The binder covers a surface of the Actinomycetes protein FsymDg_2471, of the UPF0311 family, where strands and loops meet a short helix. Hydrophobic side chains and glycines lie there alongside several acidic residues. Structures and effects on binding are all computed, and none comes from experiment.

Target sequence: MSETATDAGLDAALTVAEEFVYRAELSPPLAVGTGPFGTRLFFGFAGGRVTGRRINADVLADSGGDWVLIGLDGFGRIDVRGLWRTDDDATIYVQYTGLVEMNEAVGTALQTGGTTSHTDQYLSITLRFETGDERYAWLQRRVFVGRGRLVNGAIEFGVFRID

Starting minibinder, 78 residues: DDDDDDDDPKSPRGREKRTAAFGIAFFAAFALYDRLKKLTDDEDYIREAVEEVLKKIFADVPGDTSSLFRIFLYWLFS

The predicted pose of the binder on its target:
Amino acid sequence: MSETATDAGLDAALTVAEEFVYRAELSPPLAVGTGPFGTRLFFGFAGGRVTGRRINADVLADSGGDWVLIGLDGFGRIDVRGLWRTDDDATIYVQYTGLVEMNEAVGTALQTGGTTSHTDQYLSITLRFETGDERYAWLQRRVFVGRGRLVNGAIEFGVFRID
Amino acid sequence: DDDDDDDDPKSPRGREKRTAAFGIAFFAAFALYDRLKKLTDDEDYIREAVEEVLKKIFADVPGDTSSLFRIFLYWLFS
């Protein structure tokens, strides 16, 4: 498809491509509690799965978790580091930040193993990756974003590449 | 406006009020819990004190708040 030359500005197209679905299974939270910057909880990874056309991996249990910081506005500041192991034996370091609206829908789904819709909470992240495996080096050369919800008690993100 | 938007828990303004109350509840409930745990081993007393604070925080929040209480009790006492 040909592109028409356009003026600079806000009418430039932003294109995203679906890459994979990322499901994170979390352990019950450990409370650091209320400190000078807000309330901090830690949700360790119990497992999970990454499924896509170019990557299929397990989330390694005990490799990390979310050090979420909840502010007075009710939003949690997501702060994750973890490791994925691909089906073909690469190890990938993942780091992401974002925002989660910490509300009753999210809390109930985590507690009861429930599911939310994408409109029940704001939940969006930006992700970056590191690996020494050239088969997955492409993860290091784009910005990735995710939008998530609770699915049967786990957090599930659609992850998209920004081109 | 003082009537329709603020009283509807599903409206944008009502949702905003519920989310902000949740943030205040996180701050207050965890701070109170930590302080009381240093003063007593009586878990029922601590639970009742936290519940009383949560009732005050949620007093003007639109919609049913019973699940909010259950969530905080789960986070603090599980």
């Amino acid at each position: 498809m040909s592109e028409t030359a356009t003026d600079a500005g806000l009418d430039a197209a932003l294109t995203v491509a679906e890459e994979f679905v990322y499901r994170a299974e979390l352990s019950p939270p450990l409370a650091v509690g209320t400190g000078p910057f807000g309330t901090r909880l830690f949700f360790g990874f119990a497992g999970g799965r990454v499924t896509g056309r170019r990557i299929n991996a397990d989330v390694l249990a005990d490799s990390g978790g979310d050090w979420v910081l909840i502010g007075l506005d009710g939003f949690g500041r997501i702060d994750v580091r973890g490791l994925w192991r691909t089906d073909d034996d690469a190890t990938i370091y993942v780091q992401y930040t974002g925002l989660v609206e910490m509300n009753e829908a999210v809390g109930t789904a985590l507690q009861t193993g429930g599911t939310t819709s994408h409109t029940d909470q704001y939940l969006s992240i930006t992700l970056r990756f590191e690996t020494g495996d050239e088969r997955y080096a492409w993860l290091q050369r784009r910005v990735f974003v995710g939008r998530g919800r609770l699915v049967n008690g786990a957090i599930e993100f659609g992850v998209f590449r920004i081109d | 406006d003082d009537d329709d938007d603020d009283d509807d828990p599903k409206s944008p303004r009502g949702r905003e009020k519920r989310t902000a109350a949740f943030g205040i509840a996180f701050f207050a409930a965890f701070a109170l819990y930590d302080r009381l745990k240093k003063l007593t081993d009586d878990e029922d007393y601590i639970r009742e004190a936290v519940e009383e604070v949560l009732k005050k925080i949620f007093a003007d929040v639109p919609g049913d708040t019973s699940s909010l209480f259950r969530i905080f009790l789960y986070w603090l006492f599980s």

The binder engages through helices 1 and 3. On helix 1, Arg15 and Arg18 form salt bridges with target Glu101 and Glu104, while Phe22, Phe26, Phe27 and Phe30 supply nonpolar contact. Helix 3 lays Leu68, Ile71, Tyr74 and Trp75 against the target's helix. Each trial is compared with the parent sequence, the best design up to that point.

In trial 1, Ala20Arg with Val53Leu likely makes a tighter binder. Position 20 on helix 1 only grazes target Leu72 and Asp73 before and after, and position 53 on helix 2 has no lasting contact. Binder Phe26 gains a backbone hydrogen bond with target Thr34. Arginine may suit the nearby aspartate, but neither substitution can be credited alone. Both are kept.

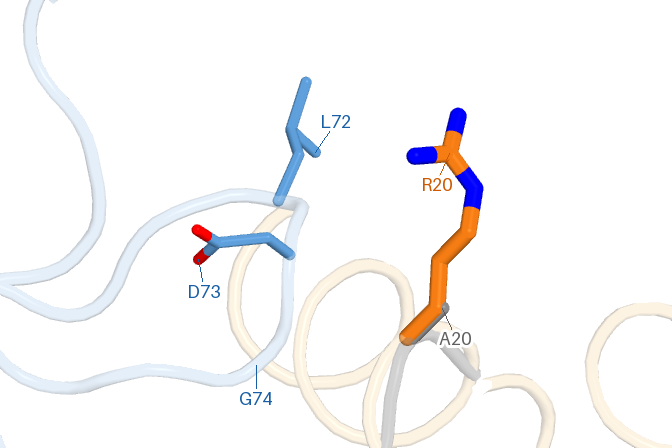
Ala20Arg beside target Leu72, Asp73 and Gly74, with the old side chain gray, the new one orange and target residues blue. Only one of the repeated predictions is pictured each time, with dashes for its possible hydrogen bonds; only those that persist from model to model count as bonds in the text.

Trial 2, Phe27Val, is predicted to be a neutral change. This helix 1 position stops packing against target Thr34 but keeps its backbone hydrogen bond there and its contact with target Leu72. A smaller hydrophobic group seems sufficient. The parent sequence stays.

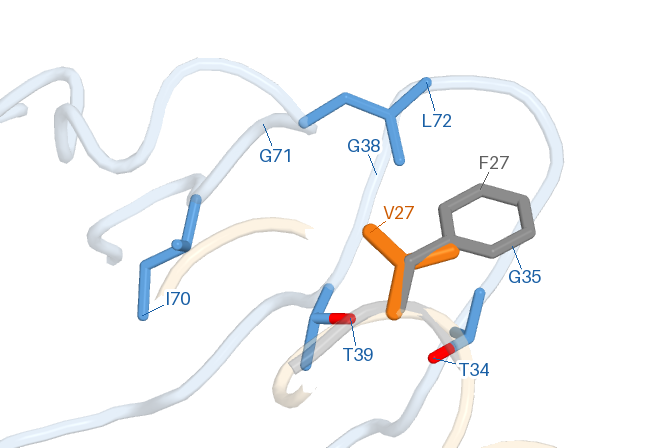
Phe27Val near target Thr34, Thr39 and Leu72.

For trial 3, Tyr74Thr, the predicted outcome is a gain of affinity. Both side chains rest on target Gln111. With threonine, binder Ile71 adds packing and a backbone hydrogen bond to Gln111, and binder Trp75 trades target Leu41 for Gly107, though Thr19 loses packing on target Glu101. The smaller residue may let helix 3 settle closer. Thr74 is carried forward.

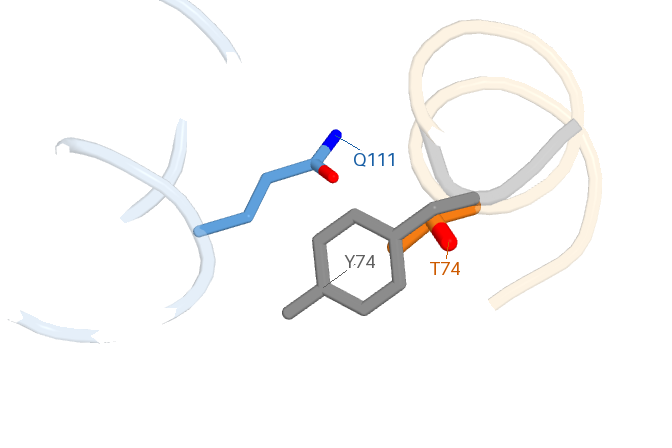
Tyr74Thr beside target Gln111.

In trial 4, Ile24Arg yields a binder computed to be about equivalent to the parent sequence. Either residue merely brushes target Leu72 from helix 1, which probably explains the tolerance for a charge. Binder Ser67 gains a hydrogen bond to target Glu104, but the substitution is not adopted.

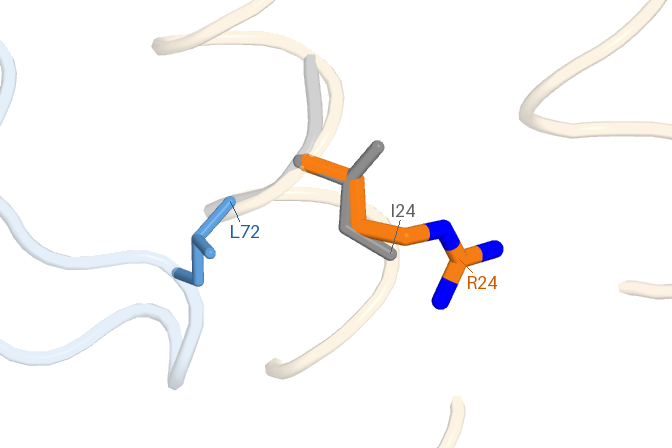
Ile24Arg beside target Leu72.

In trial 5, Arg15Asn with Ser67His makes the predicted interaction far weaker. Arg15 pairs with target Glu101 and hydrogen bonds to the backbone of target Thr119 and Asp120, whereas the short, neutral asparagine hardly reaches Glu101. On helix 3, His67 packs against target Glu104, which serine only skims. The lost arginine network is a plausible cause, though untested alone. Neither is kept.

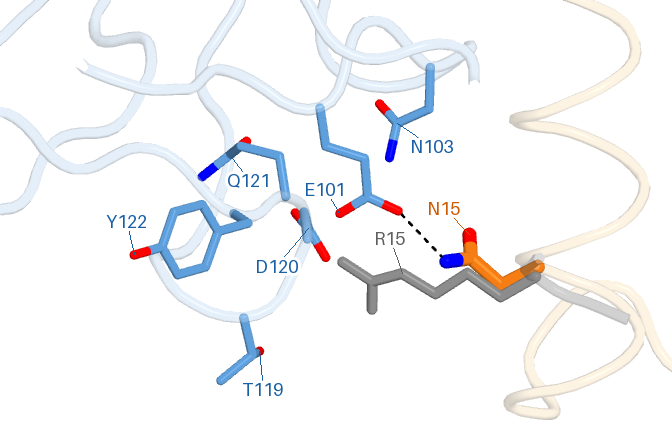
Arg15Asn near target Glu101, Thr119 and Asp120.

In trial 6, the binder bearing Phe22Gln, Gly23Trp and Phe27Leu is expected to stick far worse. No reliable binding geometry emerges, so the new contacts are unknown. In the parent's helix 1, Phe22 lies against target Met102 and Asn103, Gly23 faces target Gly71, Leu72 and Gly74, and Phe27 covers target Thr34 and Leu72. Losing a ring or crowding the glycine site could each hurt. All are discarded.

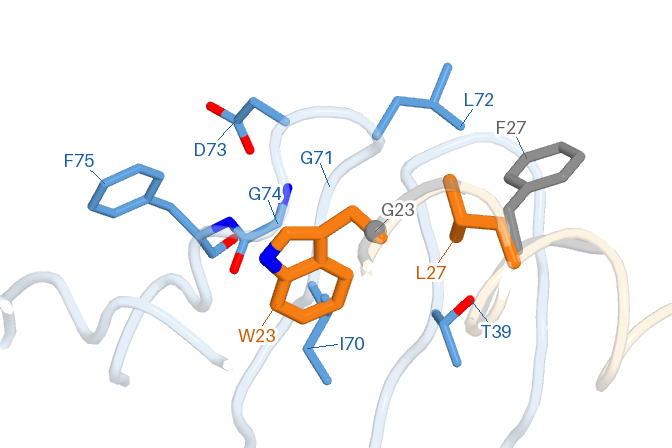
Gly23Trp and Phe27Leu, laid onto the earlier design's pose, near target Gly71, Leu72 and Gly74.

In trial 7, Arg15Ala with Ala31Lys likely makes a looser binder. Ala15 gives up the salt bridge and hydrogen bonds of arginine. Farther along helix 1, Lys31 scarcely meets target Thr34, where alanine packs, and binder Phe26 loses its backbone bond to that residue. Either site could be responsible, and the parent sequence stands.

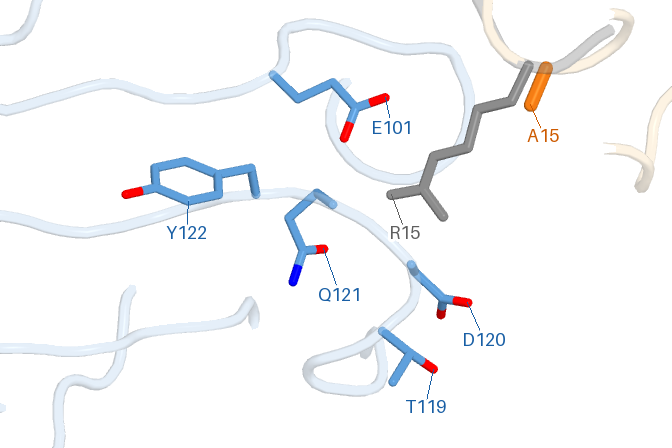
Arg15Ala near target Glu101, Thr119 and Asp120.

Trial 8, Arg20Lys with Thr74Leu, is a predicted setback. Lys20 keeps the charge and makes firmer contact with target Asp73, and Leu74 still rests on target Gln111. Binder Trp75 moves from target Gly107 toward Leu41 and Phe43, while Phe26 loses its backbone bond to target Thr34. Added bulk at 74 may shift helix 3, but the substitutions are not separated. Both are dropped.

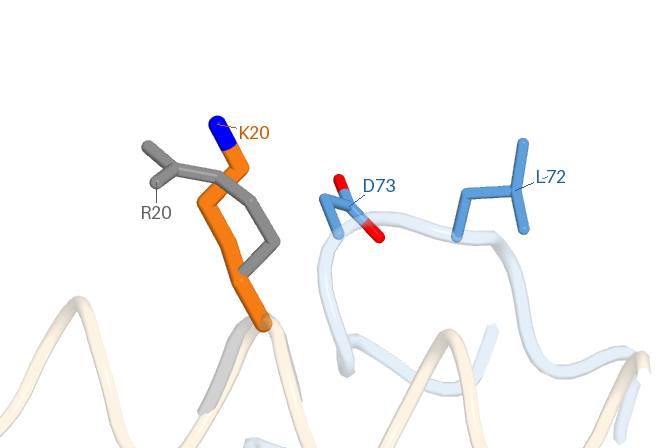
Arg20Lys beside target Leu72 and Asp73.

For trial 9, Arg15Leu with Ala31His, the predicted outcome is a large loss of affinity. The complex cannot be modelled with confidence. Leucine has no charge to offer target Glu101, and histidine may be too large for alanine's place against target Thr34. The parent sequence is retained.

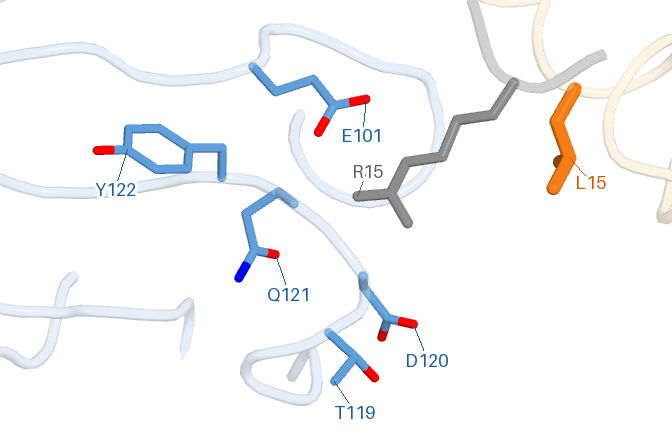
Arg15Leu near target Glu101, Thr119 and Asp120.

In trial 10, Ile24Arg with Leu68Met yields what is modelled as a tighter binder. Arg24 again just grazes target Leu72, and Met68 on helix 3 packs against target Glu104 as leucine does. Since Ile24Arg alone is neutral on this same parent, the gain points to methionine or to the pairing, though the contacts do not explain it. Both join the parent sequence.

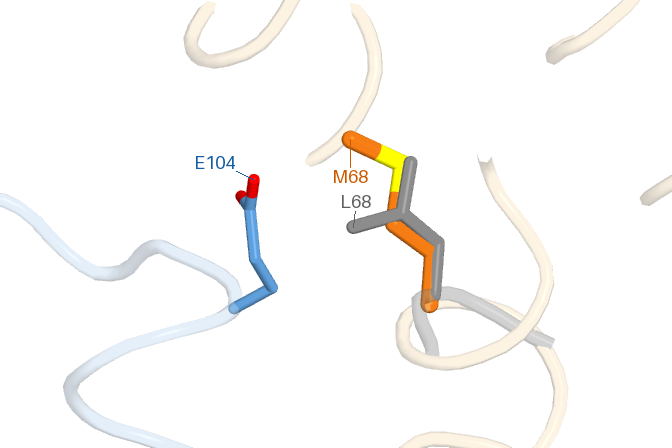
Leu68Met beside target Glu104.

In trial 11, Thr19Arg, Asp34Asn and Ile71Val make the computed interaction far weaker. Arg19 keeps threonine's contact with target Gly74 and Phe75 and reaches the backbone of target Asp73, but loses the hydrogen bond to target Glu101. Binder position 34, on helix 1, stays at the fringe. Val71 no longer packs on target Glu104 or Thr108. Crowding at 19 or underfilling at 71 could be responsible. None is kept.

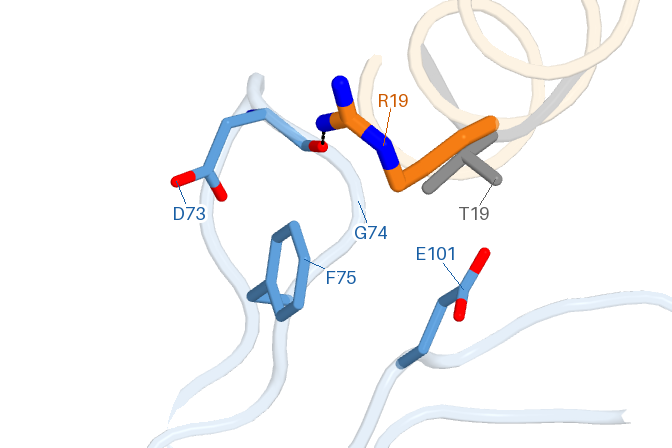
Thr19Arg among target Asp73, Gly74, Phe75 and Glu101.

In trial 12, the binder bearing Phe26Ile and Arg70Ser is predicted to stick less well. Ile26 still touches target Thr39 and Ile70, but loses target Met102 and the backbone bonds with target Thr34 and Thr39. On helix 3, Ser70 hydrogen bonds to target Gln111, which arginine hardly contacts, while binder Ile71 loses its own bond there. A branched side chain may lack the ring's reach at 26. The pair is set aside.

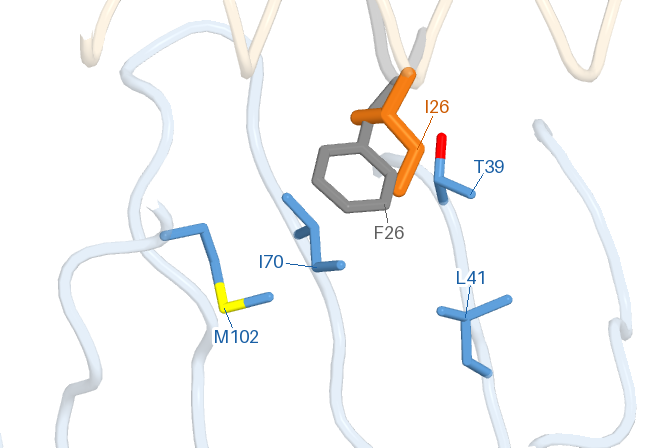
Phe26Ile among target Thr39, Leu41, Ile70 and Met102.

In trial 13, Phe26Tyr, Phe27Val and Phe72Ile likely make a tighter binder. Tyr26 keeps a ring against target Ile70 and Met102 and the backbone bond with target Thr39, but loses packing on Thr39 and the bond with target Thr34. Val27 stays on target Leu72 and makes backbone bonds with both threonines. Position 72 on binder helix 3 remains out of contact. Phe27Val is neutral on an earlier parent, and the source of this gain is unresolved. All are carried forward.

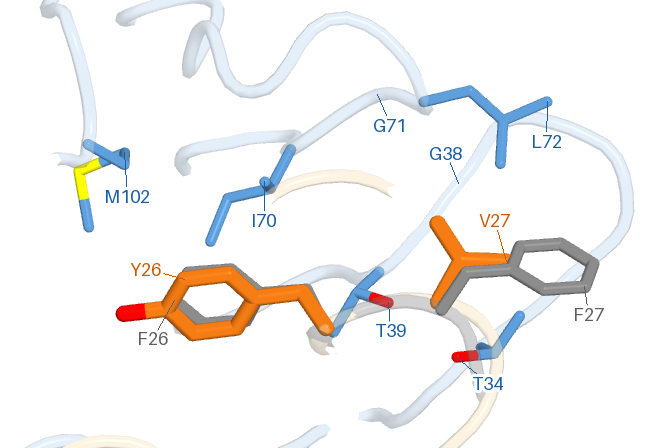
Phe26Tyr and Phe27Val near target Thr34, Thr39, Ile70, Leu72 and Met102.

Trial 14, Lys17Ala with Thr74Phe, is a computed setback. Position 17 on helix 1 has no stable contact in either form. Phe74 still meets target Gln111, but binder Ile71 and Trp75 lose their hold on it. As with the original tyrosine, a ring may prop helix 3 away, although Lys17Ala could contribute. Neither is adopted.

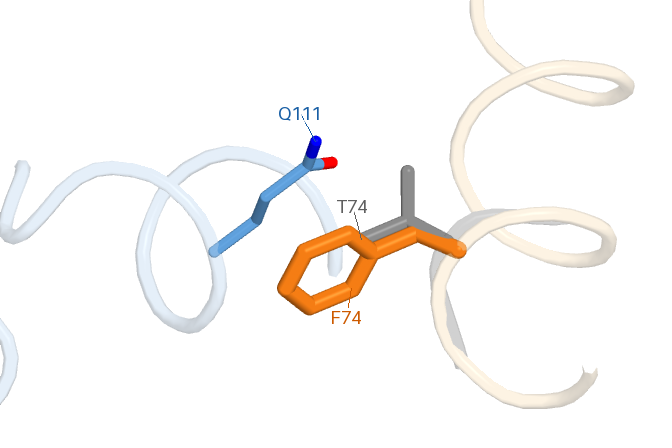
Thr74Phe beside target Gln111.

For trial 15, Val27Glu with Thr74Gln, the predicted outcome is a large loss of affinity. Glu27 packs on target Thr34 and Leu72, and binder positions 26 and 27 both lose their backbone bonds with target Thr39. Gln74 keeps contact with target Gln111. A carboxylate against leucine is probably costly, and the longer residue at 74 may add to the loss. The parent sequence stays.

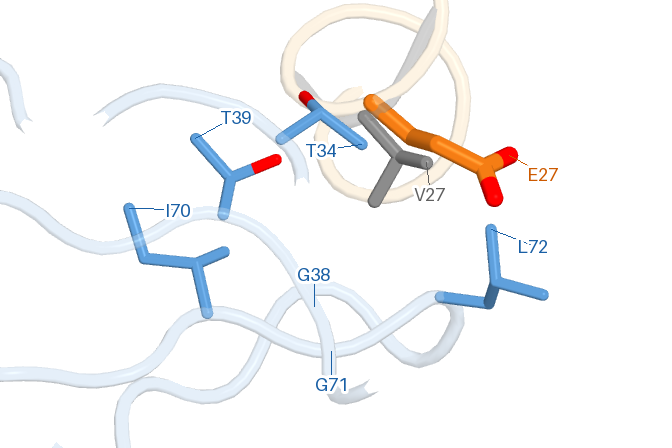
Val27Glu near target Thr34, Thr39 and Leu72.

In trial 16, Ile71Gln yields a far looser binder by prediction. Glutamine still touches target Gln111 but loses isoleucine's backbone bond there and its packing on target Glu104 and Gly107. Binder Thr74 and Trp75 also leave Gln111, and binder Asp64 comes near the like-charged Glu104. The branched hydrophobic group appears to seat helix 3, and it is retained.

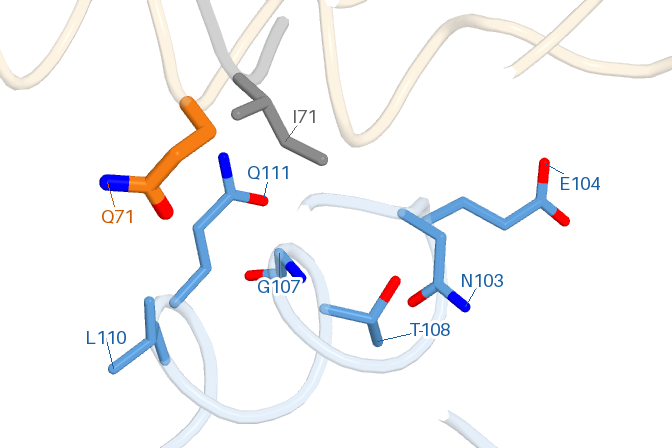
Ile71Gln near target Glu104, Gly107, Thr108 and Gln111.

In trial 17, Arg15Lys with Ala31Leu makes the predicted interaction far weaker. No dependable pose results. Lysine keeps the charge but may not span target Glu101 and the Asp120 backbone as arginine's guanidinium does, and leucine may crowd target Thr34. The two effects cannot be separated, and neither substitution is kept.

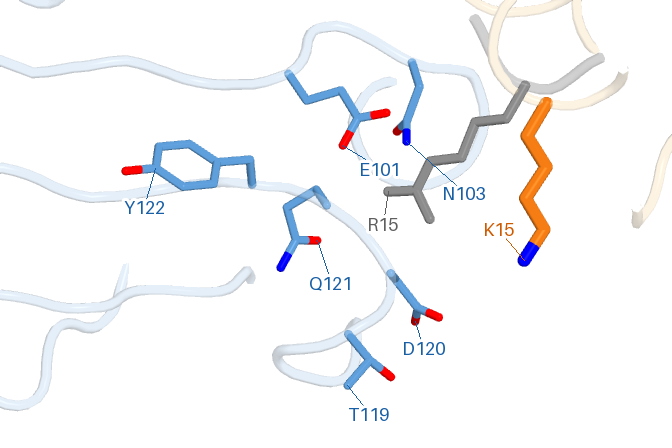
Arg15Lys near target Glu101, Thr119 and Asp120.

The best design is that of trial 13, predicted to bind far better than the start and modelled with a confident interface. It carries Ala20Arg, Ile24Arg, Phe26Tyr, Phe27Val, Val53Leu, Leu68Met, Phe72Ile and Tyr74Thr.

Final sequence: DDDDDDDDPKSPRGREKRTRAFGRAYVAAFALYDRLKKLTDDEDYIREAVEELLKKIFADVPGDTSSMFRIILTWLFS

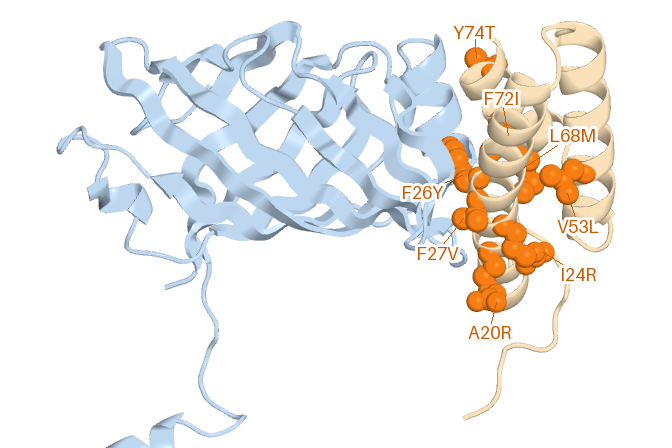
The final complex, with the target pale blue, the binder pale orange and side chains that differ from the start as orange spheres.

On helix 1, the predictions favor arginine at 15 for target Glu101 and the Asp120 backbone. Every replacement fares worse, though always alongside another substitution. They also favor an aromatic ring at 26 against target Ile70 and Met102, and valine or phenylalanine at 27 against target Leu72. On helix 3, the clearest preferences are isoleucine at 71 along the target's helix and compact threonine at 74 beside target Gln111. Binder Arg18, paired with target Glu104, and the hydrophobic Phe30 and Trp75 complete the interface but are never varied.

The predictions argue most directly against glutamine at 71 and tyrosine at 74. On the weaker evidence of combined substitutions, they also discourage other bulky residues at 74, an acid at 27, loss of the ring at 22 or 26, and larger side chains in place of binder Thr19, Gly23 or Ala31.